Engineer: The target is mitochondrial frataxin from Rhabditomorpha: MLSTILRNNFVRRSFSSRIFSQNEYETAADSTLERLSDYFDQIADSFPVSEQFDVSHAMGVLTVNVSKSVGTYVINKQSPNKQIWLSSPMSGPKRYDLEEEGKWTYAHDGEQLDSLLNREFRKILADDRIDFSRHV

The starting nanobody is: DVQLVESGGGLVQPGGSLRLSCAASGFTFSSYTMGWFRQAPGKEREFIGSILPNNDIPFYAVSEKGRFTISRDNSKNTLYLQMNSLRPEDTAVYYCAALDFSHPGGWNYWGQGTLVTVSS

Modelled complex:
Amino acid sequence: MLSTILRNNFVRRSFSSRIFSQNEYETAADSTLERLSDYFDQIADSFPVSEQFDVSHAMGVLTVNVSKSVGTYVINKQSPNKQIWLSSPMSGPKRYDLEEEGKWTYAHDGEQLDSLLNREFRKILADDRIDFSRHV
Amino acid sequence: DVQLVESGGGLVQPGGSLRLSCAASGFTFSSYTMGWFRQAPGKEREFIGSILPNNDIPFYAVSEKGRFTISRDNSKNTLYLQMNSLRPEDTAVYYCAALDFSHPGGWNYWGQGTLVTVSS
């Protein structure tokens, strides 16, 4: 008889982690970084940000310099691991696994990339209208 | 010679409180994001929360339920963790860390830890 814990873990991990080819990962990761880059540009246009606010995206690396006091976010592909890695100046490094197109999850606590970015940027910019949920 | 030294750990009953301190030296404390982590027996090290330099903006792990408060005193080069309503599952070694955020960054500086045991 399978335990409740084993049964629940099996169902979740079987659906999220085993179904992606390297090509599916590359497509999903590239799309996520492009959507994030576009949204960060949108944030710069729509909210009062530091004059130092700067977004650059090249070669699988998205860099967002927020301000002198906050620092710089780096979000990059880690293709060998089929992950996106985040370096947050607020919460440090996190490694996200692909669950489905546009859904990246930190295995350690189950939080999605968009949820973490919402929590951090809503604090940084003091504005709850920021919403990454359609831009990952 | 960066040093981070945690103190204030010990044995406490469920429902109790402890305040942990982290004394920092060997770097410009006020320029660094500081963080608290813990590691329970048999588990991976777990992020509790962090606090930005100069702005003193704390940030907590999604699992944190409002029982812990992070603060810092830049004039004393000291990071604090106030823990309230302690539960047996809070038993762990508690670590402070400093975020060395260059590109790419990481939690590169760690204390040796202080043990907190919550037991009746």

How does it sit?

Analyst: All structures and binding effects here come from computation rather than measurement. Numbering runs sequentially along each chain. The nanobody gathers around the target's S88–G92 loop: its T33 and S50 hydrogen-bond to the backbone of target P89 and M90, respectively, while its F47, L52, L99, F101 and W107 pack around the loop. In CDR2, N55 hydrogen-bonds to target S69, and I57 and F59 lean on the target helix carrying K123.

Engineer: Would one expect S50V/N55T to bind less well than this parent?

Analyst: Yes, much weaker binding is predicted. Valine lacks the hydroxyl that bonds to target M90, and threonine may not reach target S69. The mutant has no reliable pose, so neither explanation is confirmed.

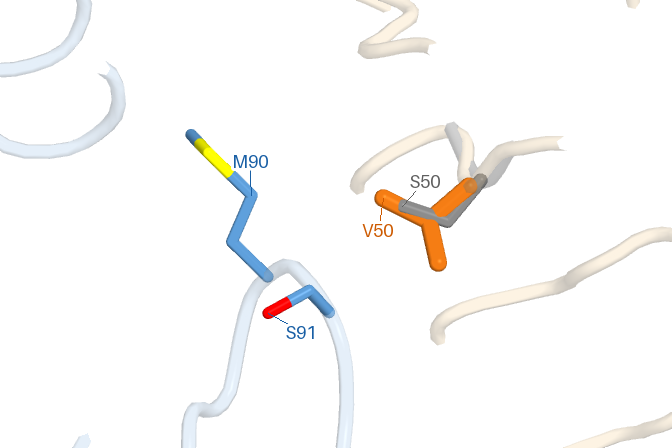
S50V overlaid on the parent's pose near target M90 and S91, with the old side chain gray, the new one orange and target residues blue. Throughout, dashed lines are the polar contacts of just the one model drawn; a bond that most other predictions lack is treated as absent in the text.

Engineer: Is F101P better, worse or a tie?

Analyst: Far better in the prediction, and it becomes the parent. In CDR3, phenylalanine lies against target S87, S88 and P89. Proline keeps the P89 contact and adds a backbone-to-backbone hydrogen bond with target T72. Binder T33 also gains packing on target M90, while binder L99 loses target G92. Proline's ring may hold the backbone in a shape suited to the new bond.

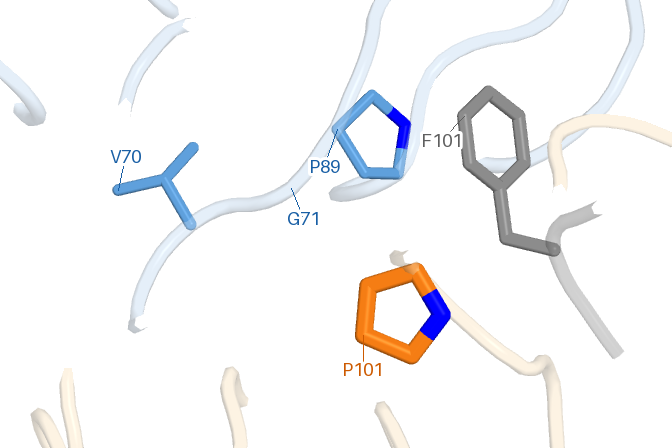
F101P near target V70, G71 and P89, with the old binder overlaid on the new pose.

Engineer: What does I57Y do to binding strength?

Analyst: Predicted strength decreases. Isoleucine rests against target K123, whereas tyrosine only grazes it, and binder F59 loses that lysine too. A compact aliphatic group seems to suit lysine's hydrocarbon stem better than a large ring.

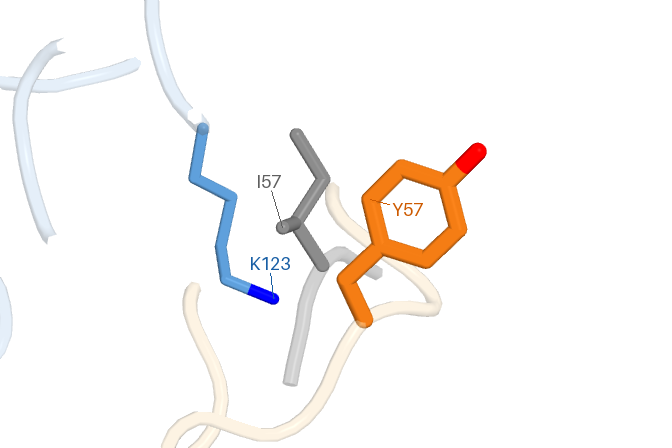
I57Y beside target K123.

Engineer: How does L52V/P101H change affinity?

Analyst: It probably lowers it sharply, and the modelled mutant finds no dependable placement. Valine shortens the side chain covering target M90, and histidine replaces the proline bonded to target T72. Either could be responsible.

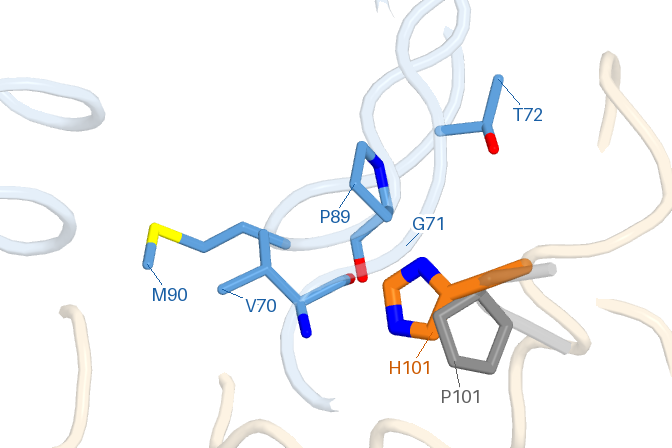
P101H overlaid on the parent's pose near target V70, G71, T72, P89 and M90.

Engineer: Which way does binding move with S31I/P101L?

Analyst: Steeply downward, as computed. Binder position 31, in CDR1, has no stable contact before or after. Leucine still meets target P89 but lacks the bond to T72, while binder T33 and F59 lose packing on target M90 and K123, respectively. Losing proline is the likelier cause, though it isn't isolated.

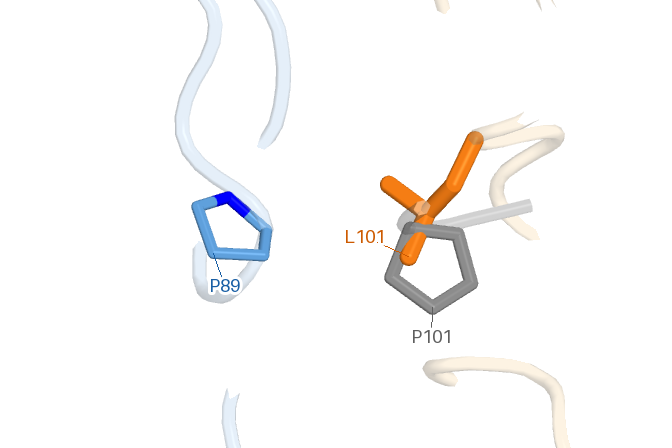
P101L beside target P89, with the old binder overlaid on the new pose.

Engineer: Would one anticipate weaker binding from S102R/G106E?

Analyst: No, better binding is predicted, and both substitutions join F101P in the parent. These CDR3 positions only brush target T72 and P93, respectively, before and after. The contacts don't explain the gain or show which substitution supplies it.

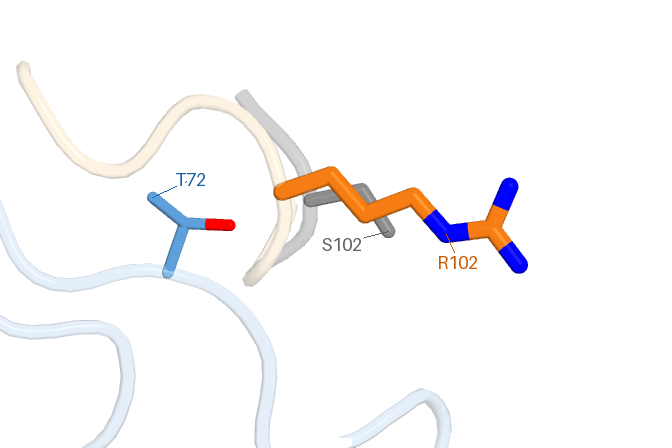
S102R beside target T72.

Engineer: Better, worse or a tie for S50L?

Analyst: Far worse by prediction, with no trustworthy pose. Leucine cannot make serine's hydrogen bond to the target's M90 backbone, and its bulk may crowd the loop. This single substitution points to a need for something small and polar.

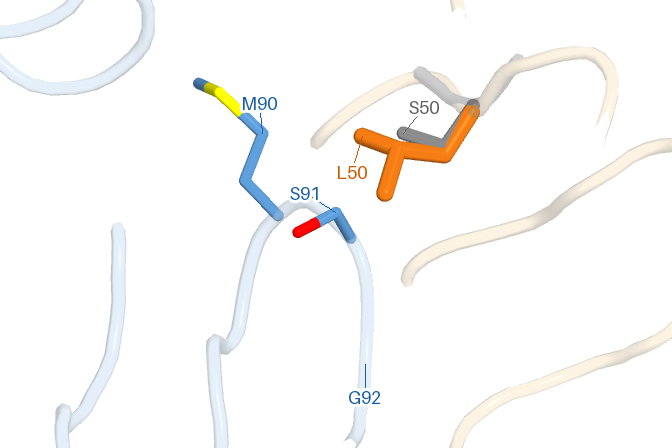
S50L overlaid on the parent's pose near target M90, S91 and G92.

Engineer: What is the impact of I57G?

Analyst: Computed binding strength falls greatly. Glycine has no side chain to lay against target K123. Binder P58 also loses its backbone hydrogen bond to that lysine, and binder F59 and V62 lose target L116 and D109, respectively. Taken with I57Y, this suggests isoleucine has the right size to support its neighbors.

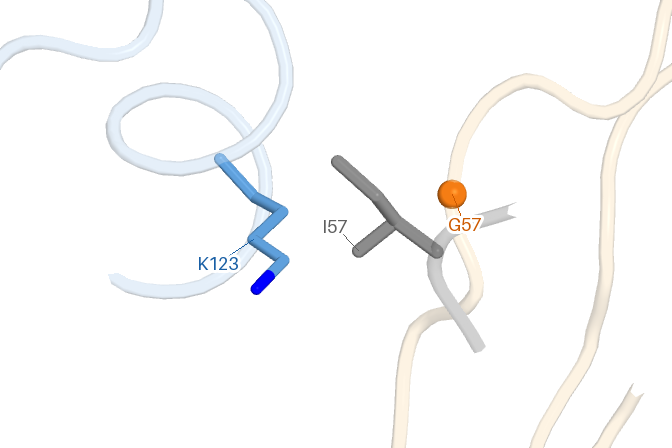
I57G beside target K123.

Engineer: How does affinity respond to P58Y/L99Y?

Analyst: It is expected to drop a long way. Binder position 58 keeps its backbone bond to target K123, and Y99 extends from target P89 to S88 and G92. Binder E44 gains a hydrogen bond to target H108, and binder L52 reaches target V70. However, binder P104 leaves target S87, S88 and P89 for T72. Tyrosine at 99 may displace that proline, though P58Y could also contribute.

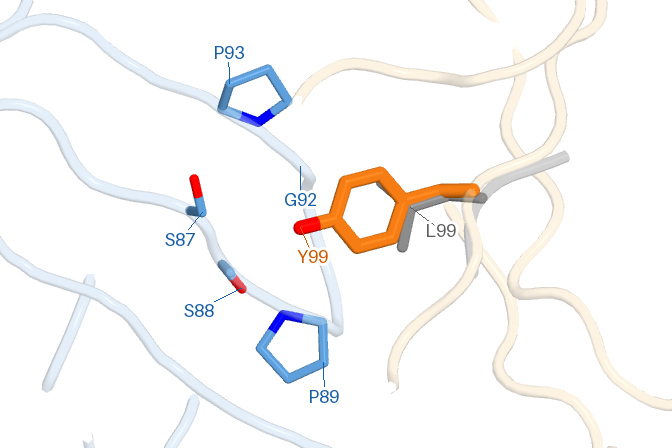
L99Y near target S87, S88, P89, G92 and P93.

Engineer: In which direction does P53L/P101L take binding?

Analyst: Far downward in the prediction, leaving the pose uncertain. Binder P53 only skims target S69, while binder P101 bonds to target T72 and touches P89. Replacing both prolines may loosen CDR2 and CDR3 together.

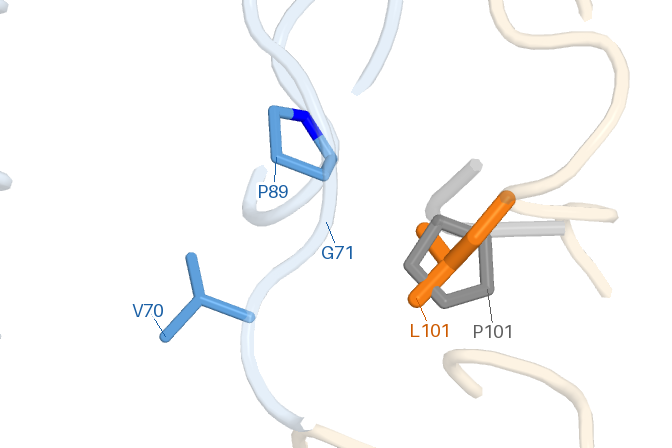
P101L near target V70, G71 and P89.

Engineer: Should L52F bind less well than the parent?

Analyst: Yes, much weaker binding is anticipated. Leucine packs against target M90; phenylalanine keeps that and adds target V70, P89 and I124, while binder E44 bonds to target H108. Those gains don't explain the loss. The ring may fit with strain, so broader contact need not mean a better interface.

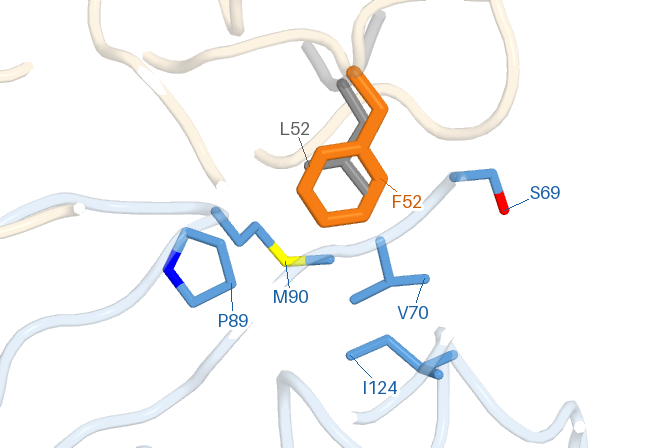
L52F among target S69, V70, P89, M90 and I124.

Engineer: How would you tag L99E/G105L: better, worse or tie?

Analyst: Worse by a wide computed margin, with no settled pose. Glutamate puts a charge where leucine covers target P89. Binder G105 sits just at the edge of target S87 and P93, where leucine may lack room. Their effects can't be separated.

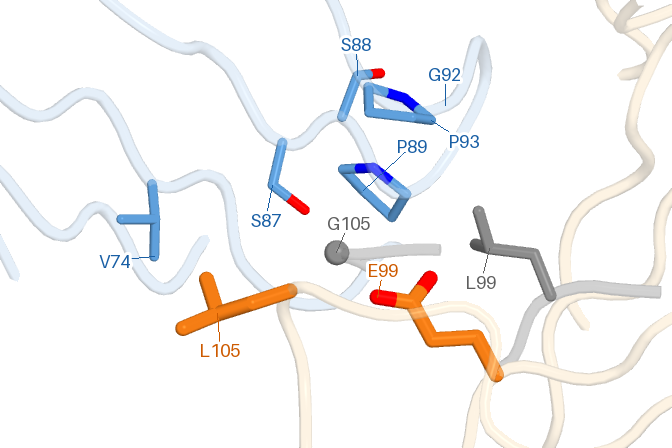
L99E/G105L near target V74, S87, S88, P89, G92 and P93.

Engineer: What effect does L99M/P101M have on binding strength?

Analyst: A large predicted decrease. M99 retains target P89, but M101 makes no lasting contact, giving up target T72 and P89. Binder P104 loses target S87 and S88, and binder F59 loses target L116, although the bond from binder E44 to target H108 appears. Again, I infer that proline helps organize CDR3.

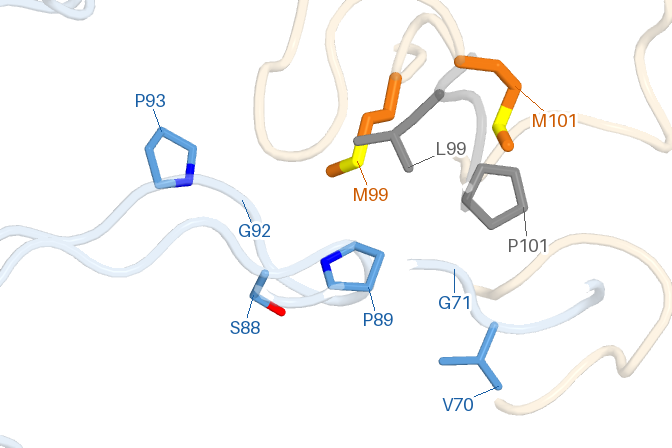
L99M/P101M near target V70, G71, S88, P89, G92 and P93.

Engineer: How does Y32F change affinity?

Analyst: Predicted affinity stays about the same, and the parent keeps tyrosine. Neither ring at this CDR1 position steadily touches the target, so the hydroxyl appears to matter little.

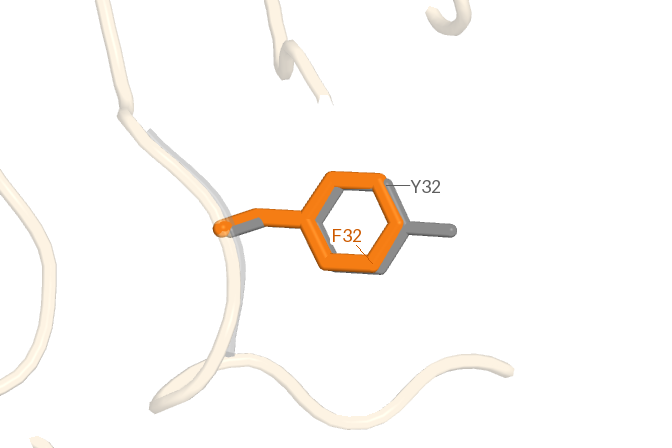
Y32F, with no target residue close enough to draw.

Engineer: Where does binding go with S50Y/P104V?

Analyst: Sharply down, as modelled, and the mutant can't be placed with confidence. Tyrosine has a hydroxyl, but probably holds it too far out to replace serine's bond to target M90. Valine removes the proline ring lying along target S87, S88 and P89. Either change may hurt.

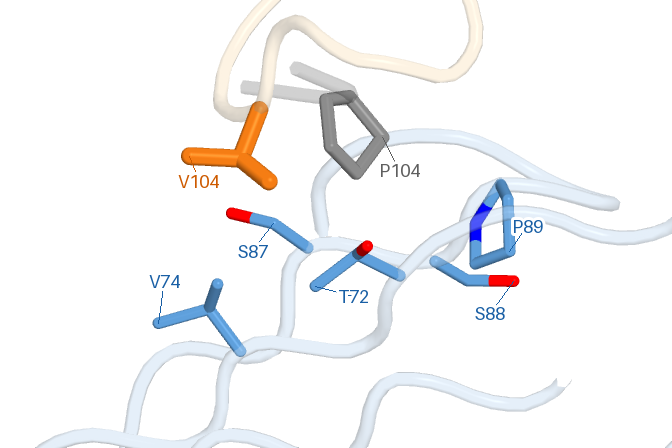
P104V overlaid on the parent's pose near target T72, V74, S87, S88 and P89.

Engineer: Would you expect P58L/F59N to weaken binding?

Analyst: Yes, the predicted weakening is severe, with no convincing pose. Binder F59 bridges the target's loop, at M90 and S91, and its helix, at L116, R119, E120 and K123. Small, polar asparagine is unlikely to fill that space. Leucine could in principle keep position 58's backbone bond to target K123, as tyrosine does, but losing proline may also reshape CDR2.

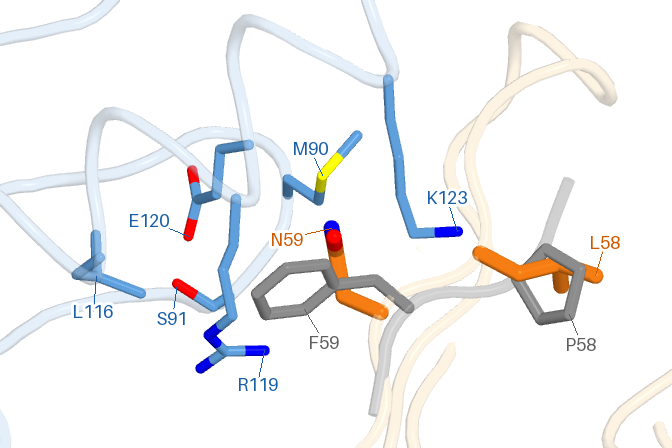
P58L/F59N overlaid on the parent's pose near target M90, S91, L116, R119, E120 and K123.

Engineer: Which design comes out best overall?

Analyst: F101P/S102R/G106E, predicted to bind far better than the start, with a confidently modelled interface. Its sequence is: DVQLVESGGGLVQPGGSLRLSCAASGFTFSSYTMGWFRQAPGKEREFIGSILPNNDIPFYAVSEKGRFTISRDNSKNTLYLQMNSLRPEDTAVYYCAALDPRHPGEWNYWGQGTLVTVSS

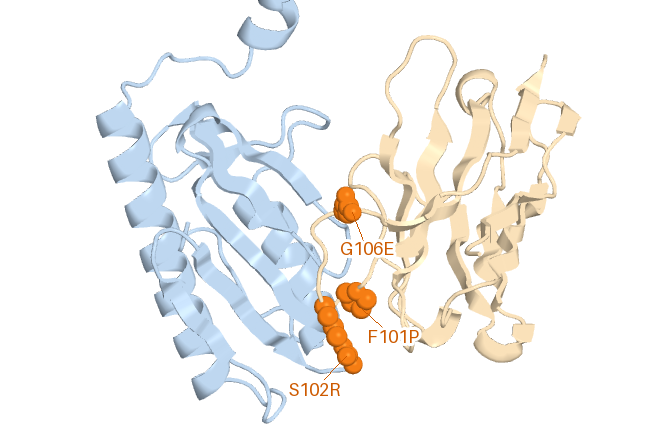
The whole final complex, with the target pale blue, the binder pale orange and the side chains that differ from the start as orange spheres.

Engineer: What does this target want from a binder?

Analyst: The predictions favor a close fit around its S88–G92 loop and the neighboring helix. On the binder, that means small hydroxyl side chains at 33 and 50 to bond with the loop's backbone, and leucines at 52 and 99 to cover target M90 and P89. Proline at 101 has the clearest support, allowing a backbone bond to target T72. Against the helix, the binder does best with a medium-sized aliphatic residue at 57. Its aromatic F59, its P104 and the R102/E106 pair are also favored, though the evidence comes from paired substitutions.

The predictions argue against hydrophobic or bulky residues at binder position 50, aromatic rings at 52 or 57, glycine at 57, and giving up proline at 101. Extra contacts from a larger side chain are no guarantee of better predicted binding.